# A nanobody at the strands of a WD40 domain-containing protein

Target, an ANAPC4_WD40 domain-containing protein from Strongyloidea: MEKIFAWSPCSGWLCLASQVQAAVQINFFTHKGARLESVVVQRKGTVSTLAWHPSSVIVIVGWSEGLLTAISPEKNEEITVEEELKSNVKFLLFSDDGKCLWAVLEDGNCNLYSFTTNNSMEKIGQANVGDNPTAFCKRLNL

Starting nanobody (VHH): QVQLVESGGGLVQAEGSLRLSCLVSGDISGIKWIGWYRQAPGKQREFVARISRVEIIFYADSVRGRFTISKDNSKKTLYLQMGSLQPEDTAVYYCRLNLRGDYWGQGTQVTVSS

The two are predicted to dock like this:
């Protein structure tokens, strides 16, 4: 059973994805180790990757089915879910300023998303796998 | 046409438990989330719990740890398991479904006595 987890760099909160029987369970823990019971995720499928926003308490979850979700556990909000991608999400990479997110897909394509007011994700570009997605985002002056 | 029918309400003593059901009928393709709201006498309707189409669950702070939302897609039924009930939980409980707009059920009364 594989476990995937990530620590928020700004808050110290933990997002832990683990396989429980036939489903993935995602739990959140505060920096003091207390489990957050107000946000619970349990669904079929697998989590391929997690990425926390660098300066906000928002985690992006890449699902192996090509689903991309954003969760704000502190605000009890789920942010706009990407429609089914044609390939699994392999990596998620935020730009240093948190304005952009790269989703690197297993088919070699990369999707670029921006965050707008109200923390919605909007696809703003696509590229082949490159060496430096952060530099690409900076060139777009995002 | 989407319809929601709640059931399972009733009278229960404090610290007791109840399980509410919400039967969903009609075409719910494209559903965003489904959840529970409640309205106590003389108060405004308030959020209790919801589950999104990707099964992310949110709870109101007042019910976290005591209530559990779940669904059974094969039965087209949403559930609310309510434990450790208190008199403050007394309310009409409504099922709410968000598709392109909102659909509400008729409500089911939950009364918690001391």
């Amino acid at each position: 059973m594989e476990k995937i987890f990530a620590w928020s760099p700004c808050s110290g909160w933990l997002c832990l994805a683990s396989q429980v029987q036939a489903a993935v369970q995602i739990n959140f823990f505060t920096h003091k180790g207390a489990r957050l019971e107000s946000v619970v995720v349990q669904r079929k499928g697998t989590v391929s990757t997690l990425a926390w926003h660098p300066s906000s308490v928002i985690v992006i979850v890449g699902w192996s089915e090509g689903l991309l979700t954003a969760i704000s556990p502190e605000k009890n909000e789920e942010i706009t879910v990407e429609e089914e991608l044609k390939s699994n999400v392999k990596f998620l990479l935020f730009s240093d300023d948190g304005k952009c997110l790269w989703a690197v897909l297993e088919d070699g394509n990369c999707n670029l998303y921006s965050f707008t007011t109200n923390n919605s994700m909007e696809k703003i570009g696509q590229a082949n796998v490159g060496d430096n997605p952060t530099a690409f985002c900076k060139r777009l002056n995002l | 046409q989407v319809q929601l029918v709640e059931s399972g309400g009733g009278l229960v003593q404090a610290e007791g438990s109840l399980r509410l059901s919400c039967l969903v009928s009609g075409d719910i393709s494209g559903i965003k989330w489904i959840g529970w709201y409640r309205q106590a006498p003389g108060k405004q309707r308030e959020f209790v719990a919801r589950i999104s189409r990707v099964e992310i669950i949110f709870y109101a702070d007042s019910v976290r740890g005591r209530f559990t939302i779940s669904k059974d897609n094969s039965k087209k039924t949403l559930y609310l398991q309510m434990g450790s009930l208190q008199p403050e939980d007394t309310a009409v409980y409504y099922c709410r479904l968000n598709l392109r707009g909102d659909y509400w059920g008729q409500g089911t009364q939950v009364t918690v006595s001391s």

The site lay mainly on target strands, around V40 to R43, L67 to I71 and N76 to E78, together with the loop through S38 and V39. The nanobody engaged it chiefly through CDR2. Residues are numbered sequentially along each chain, not by an antibody scheme.

All structures and binding effects described here were computed, not measured. Each design was made from, and compared with, the best one so far, called the parent.

## CDR2 along the target's strand edge

Design 1 combined I57N and F58R. The binder's I57 had made a backbone hydrogen bond with target V40, while F58 lay against target V39, N76, E77 and E78. Predicted affinity was about unchanged, and the parent stayed. N57 paired with target Q42 instead, and R58 touched target V41, hydrogen-bonded to N76 and formed a salt bridge with E78. The new polar bonds may only have offset the lost aromatic packing.

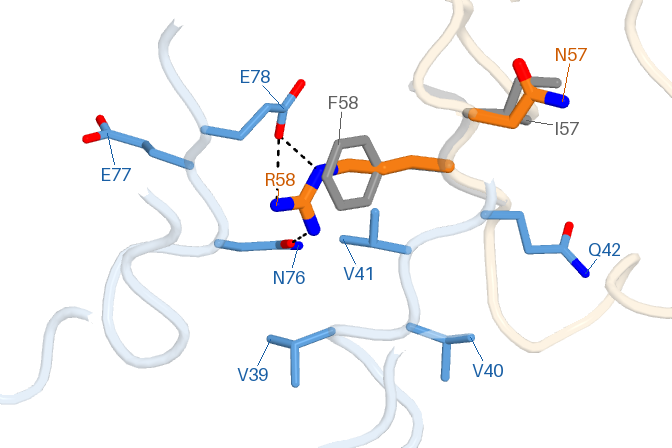
I57N and F58R near target V40, Q42 and E78, with the old binder laid onto the new pose; old side chains are gray, new ones orange and target residues blue. Throughout, dashed lines are the polar contacts of just the one model drawn; a bond that most other predictions lack is treated as absent in the text.

Design 2 carried R50P and F58Y. The binder's R50 had only grazed target N76 to E78, where F58 packed. This design ranked far worse and could not be placed reliably. Proline lacks a backbone NH and may have distorted the start of CDR2, though the two edits were not separated.

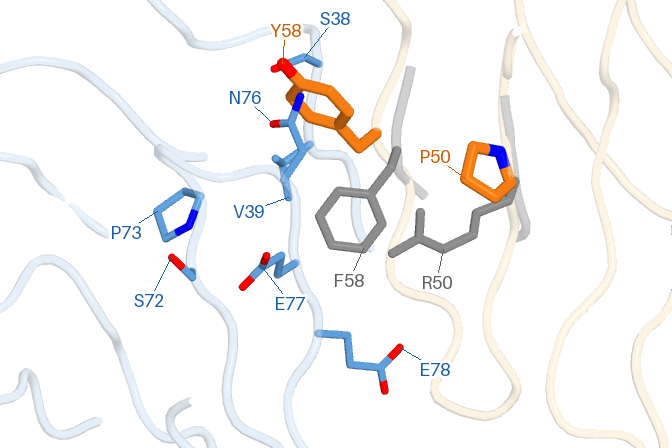
R50P and F58Y near target N76, E77 and E78, laid onto the parent's pose.

In design 3, E55R replaced a glutamate at the fringe of target Q42 and R43, and I57L changed the residue paired with target V40. The pair was predicted to be deleterious, and the binding geometry became uncertain. A positive charge near target R43 could be unfavorable, as could the loss of isoleucine's preference for strands.

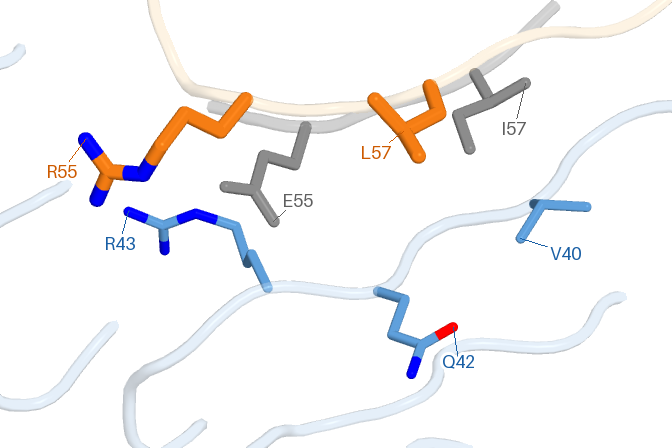
E55R and I57L beside target V40, Q42 and R43.

Design 4 made E55T and I57Y, again replacing the glutamate near target R43 and the backbone partner of target V40. It came out behind in the prediction, without a dependable pose. Like design 3, it gave up E55, so that acid may have mattered despite its slight contact.

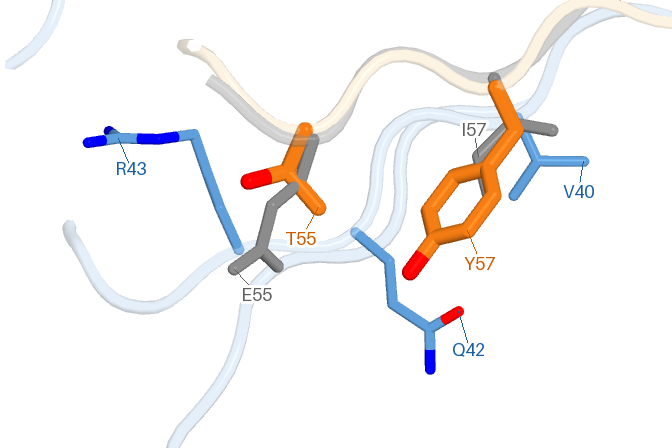
E55T and I57Y beside target V40, Q42 and R43.

## The patch around target L67, T69 and I71

Design 5 joined V54G with F58N. The binder's V54 had rested on target L67 and made a backbone hydrogen bond to R43, and F58 had covered target V39 and N76 to E78. Predicted affinity fell sharply, and no convincing complex emerged. Both edits removed nonpolar surface, a plausible cause.

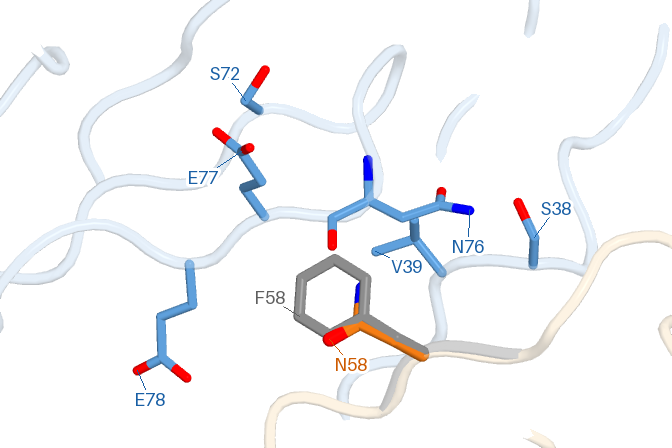
F58N near target V39, N76 and E78, laid onto the parent's pose.

Design 6 brought together V54R, I56S and F58S. The binder's V54 had touched target L67, I56 had nestled among target V41, T69, I71 and E78, and F58 had lain over target N76 to E78. The combination was predicted to be severely damaging and left the pose unresolved. Making the hydrophobic face of CDR2 polar probably left little to bury.

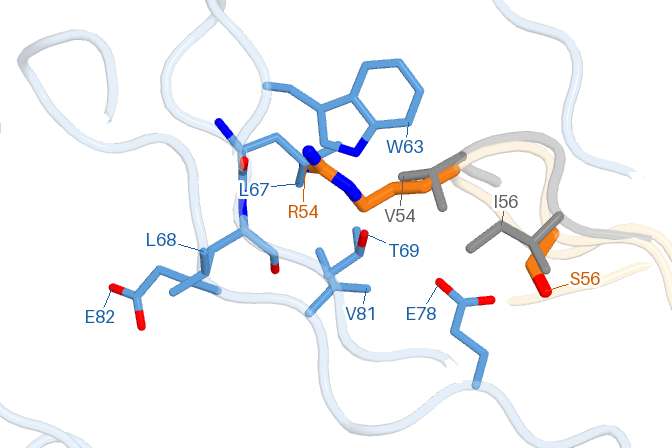
V54R and I56S near target W63, L67 and T69, laid onto the parent's pose.

Design 7 made one edit, I56K, to the isoleucine lodged against target V41, T69, I71 and E78. It ranked far worse, with no trustworthy placement. Even with target E78 nearby, this largely nonpolar spot apparently could not accommodate lysine's charge.

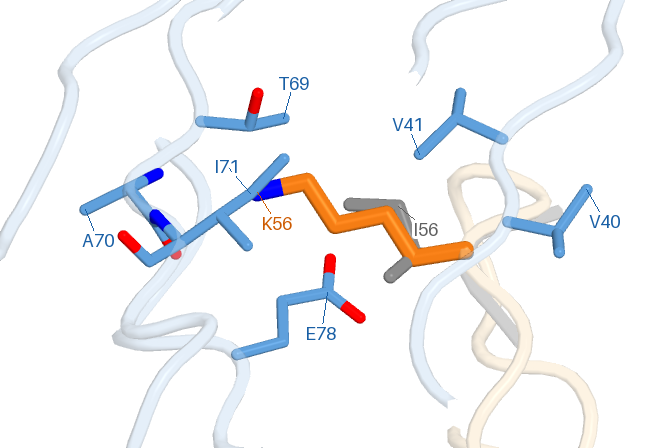
I56K among target V41, T69, I71 and E78, laid onto the parent's pose.

## Target V40, Q42 and N76

Design 8 paired F58M with Y59F. The binder's F58 had packed on target V39 and N76 to E78, whereas Y59 had only brushed target S38, V40 and N76. Predicted affinity rose, and this became the parent. M58 lay on target V41 and N76, while F59 took over the backbone pairing with target V40 and joined I57 against target Q42. The shifted strand pairing may have fitted better, but neither edit could be credited alone.

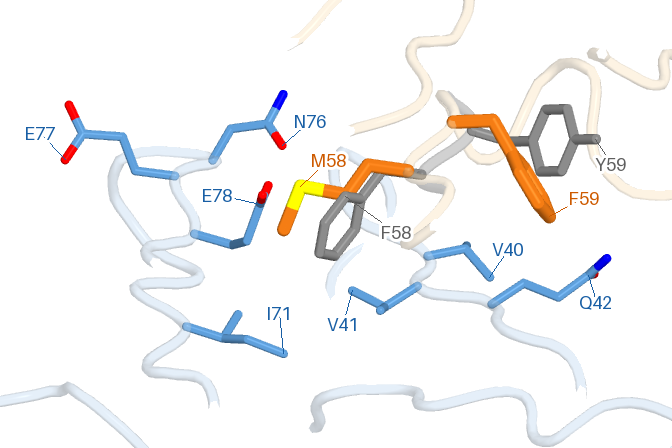
F58M and Y59F near target V40, V41, Q42 and N76, with the old binder laid onto the new pose.

Design 9 introduced R50H and I57Q. In the new parent, R50 touched target N76 and hydrogen-bonded to its backbone, while I57 packed on target Q42 and paired with it backbone to backbone. The design ranked better, and both edits were carried forward. H50 kept the bond to target N76, and Q57 added a further hydrogen bond to target Q42. An amide suits a glutamine partner, which may explain part of the gain. Elsewhere, the binder's R64 gained a bond to target N27, and D61 lost its backbone bond with target E37.

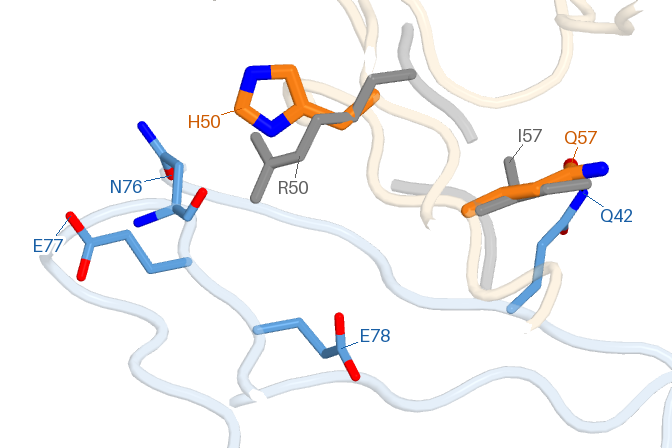
R50H and I57Q beside target N76 and Q42.

## Around target E78

Design 10 combined V54T and M58F. The binder's V54 had packed on target L67 and E83, and M58 on target V39, V41, N76 and E77. The variant came out behind in the prediction. T54 kept target L67 and hydrogen-bonded to E78 but left E83, while F58 reached target I71 and E78. The added contacts did not explain the decline, though burying threonine's hydroxyl may have carried a cost.

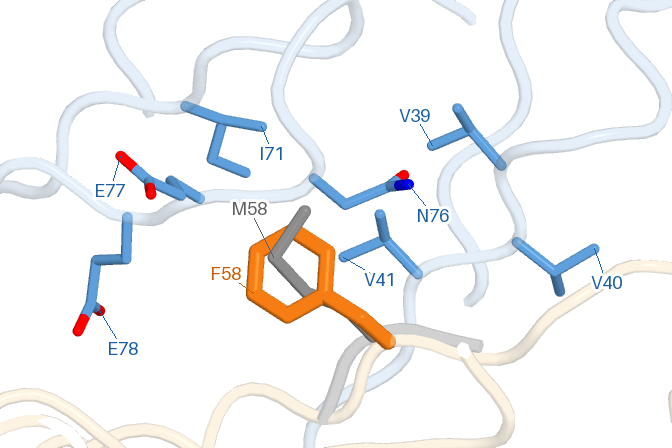
M58F among target V39, V41, I71 and E78.

Design 11 made S52G, at a serine that lay just within reach of target E78. The edit was predicted to be deleterious. Glycine was similarly distant, and the binder's M58 now touched target E78, so the contacts offered no clear reason. Glycine may have loosened the CDR2 turn.

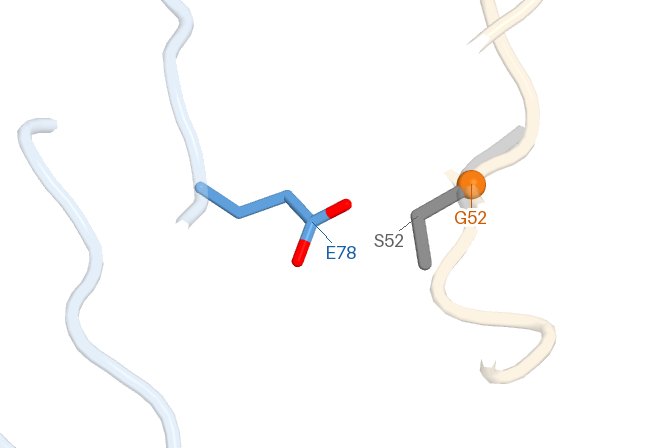
S52G beside target E78.

Design 12 carried V54R and I56V. The parent's V54 sat on target L67 and E83, and its I56 on target R43, W63, T69 and E78. Predicted affinity fell. R54 formed a salt bridge with target E84, but the binder's R53 lost its own with target E83, and the shorter V56 no longer reached target W63 or T69. The new ion pair probably could not repay those losses.

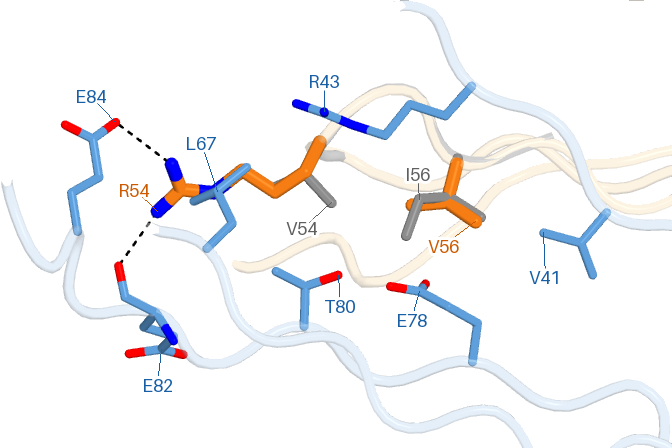
V54R and I56V near target R43, L67, E78 and E84.

Design 13 made M58F alone, replacing the methionine against target V39, V41, N76 and E77. It was predicted to be neutral and was not kept. The ring gained target I71 and E78 but left V39, apparently an even exchange. This pointed to V54T as the liability in design 10.

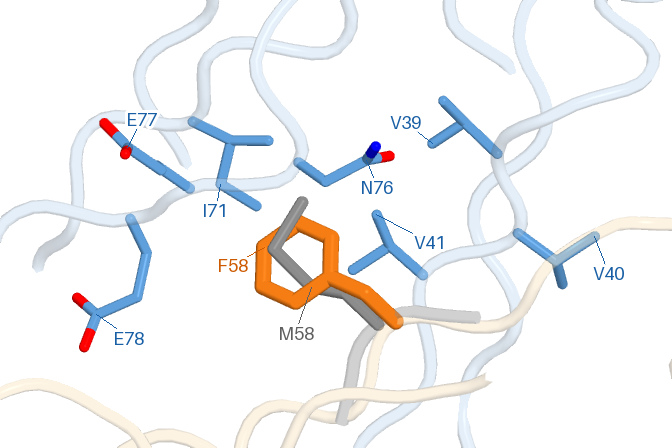
M58F near target V41, I71, N76 and E78.

Design 14 made M58Y, at the same methionine between target V39, V41, N76 and E77. It came out ahead in the prediction and became the parent. Y58 packed on target V41, N76 and E77 and hydrogen-bonded to the backbone of E77 and to both backbone and side chain of E78. The binder's S52 also bonded to target E78. Since phenylalanine had been neutral, the hydroxyl was the likely source of the gain. The result also cast further suspicion on R50P in design 2.

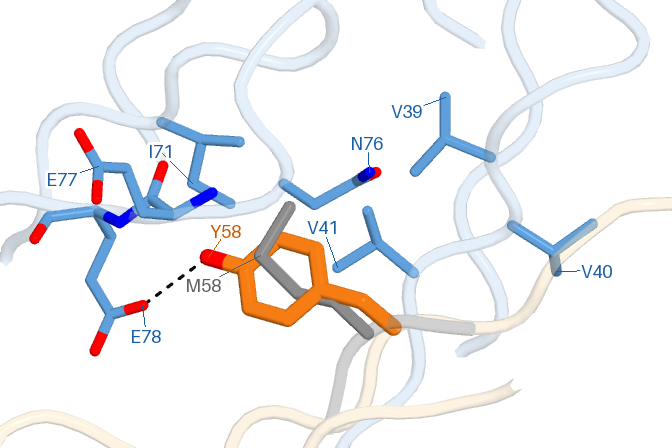
M58Y near target V41, N76, E77 and E78.

## The strand pairing at target V40 and Q42

Design 15 joined Y58M and F59P. The binder's Y58 had hydrogen-bonded to target E77 and E78, while F59 paired with target V40 and leaned on Q42. The design ranked far worse. The pose shifted, M58 lacked tyrosine's bonds, and P59 scarcely met the target. The binder's Q57 also lost a bond to target Q42, and D61 its salt bridge with target R35. Proline probably disrupted the strand pairing, compounding the loss of the hydroxyl.

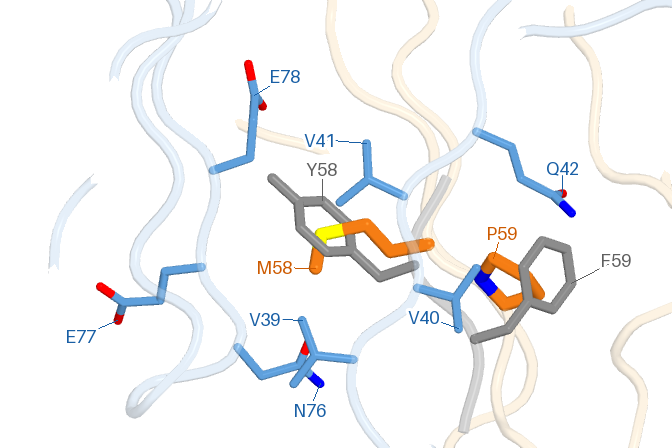
Y58M and F59P near target V40, Q42 and E78.

Design 16 made Y58R and F59V, replacing the same aromatic partners of target E78 and of V40 and Q42. Predicted affinity dropped steeply. R58 touched target V41 and bonded to the backbone of target S38, away from E78, while V59 lost the pairing with target V40. Valine can form strand hydrogen bonds, so the ring at 59 may have helped hold the backbone in place, although its effect was not isolated.

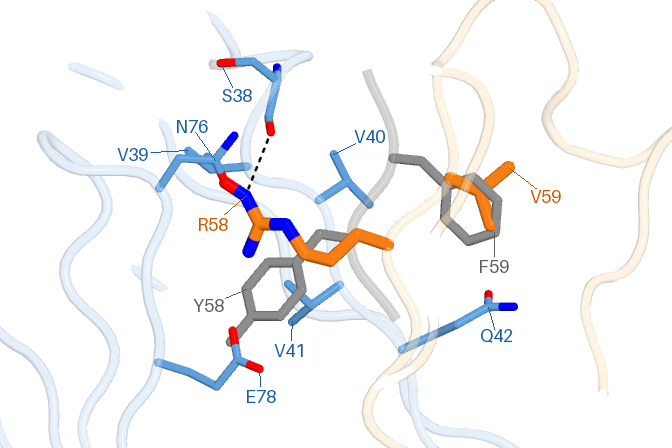
Y58R and F59V near target S38, V40, V41 and Q42.

Design 17 combined E55W and Q57Y. The binder's E55 had skirted target Q42 and R43, and Q57 had packed on and hydrogen-bonded to target Q42. The edits were predicted to be strongly damaging, and no reliable pose was found. The large rings may have crowded the strand edge, and both the amide at 57 and the acid at 55 were gone.

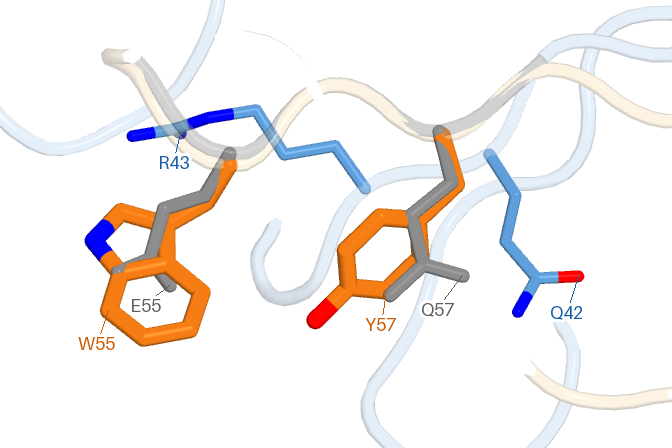
E55W and Q57Y beside target Q42 and R43, laid onto the parent's pose.

## CDR1, CDR3 and target E77

Design 18 carried W33H in CDR1, with N98K and G101N in CDR3. The binder's W33 had only grazed target E77, and the other two had no persistent contact. The set was predicted to be advantageous and was kept. The new residues remained just as peripheral, but the binder's V54 gained target V81, and Y58 packed on target E78 while losing its bond to the backbone of E77. Any benefit was probably indirect and could not be assigned to one edit.

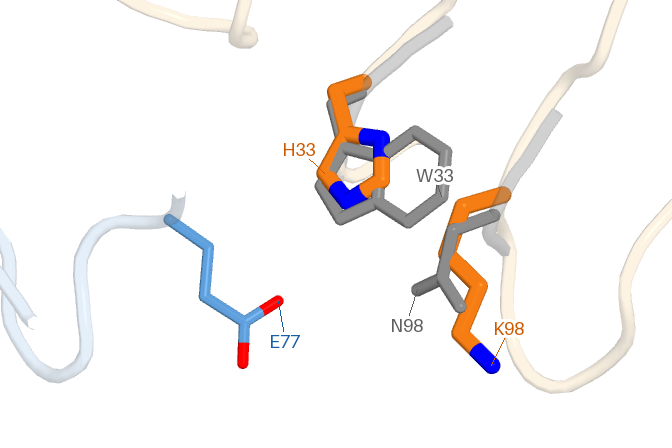
W33H and N98K, with target E77.

## The interface as a whole

Design 18 was the best overall and ranked far better than the start, with a confidently predicted interface. It carried W33H, R50H, I57Q, F58Y, Y59F, N98K and G101N.

Final sequence: QVQLVESGGGLVQAEGSLRLSCLVSGDISGIKHIGWYRQAPGKQREFVAHISRVEIQYFADSVRGRFTISKDNSKKTLYLQMGSLQPEDTAVYYCRLKLRNDYWGQGTQVTVSS

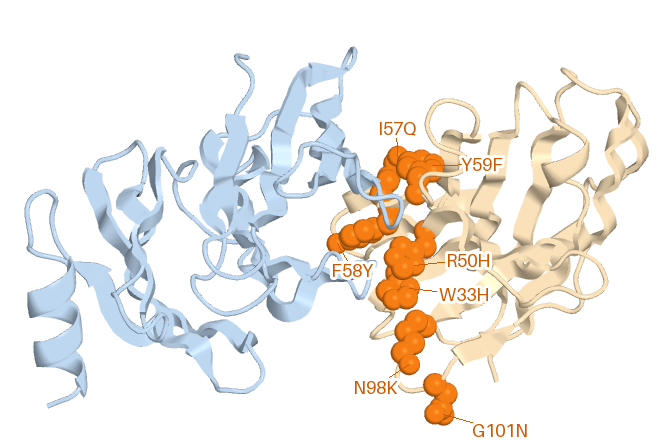
The final complex, with the target pale blue, the binder pale orange and side chains that differ from the start as orange spheres.

The predictions favor a binder whose CDR2 pairs with the target's strand edge, with glutamine at 57 against target Q42 and phenylalanine at 59 along target V40. They favor tyrosine at 58, whose ring covers target V39 and V41 and whose hydroxyl can reach target E78. Binder positions 54 and 56 are best kept branched and nonpolar: valine on target L67 and V81, and isoleucine against target W63 and T69. Around this core, the binder's H50 bonds to target N76, S52 to E78 and R64 to Q25 and N27, while its R53 and D61 form salt bridges with target E83 and R35.

The predictions argue against lysine at binder position 56 and glycine at 52. On evidence from combined edits, they also discourage proline at 50 or 59, polar residues or glycine at 54, small polar residues at 58, and replacing E55 together with residue 57. Added salt bridges brought no predicted gain in designs that gave up hydrophobic packing to make them.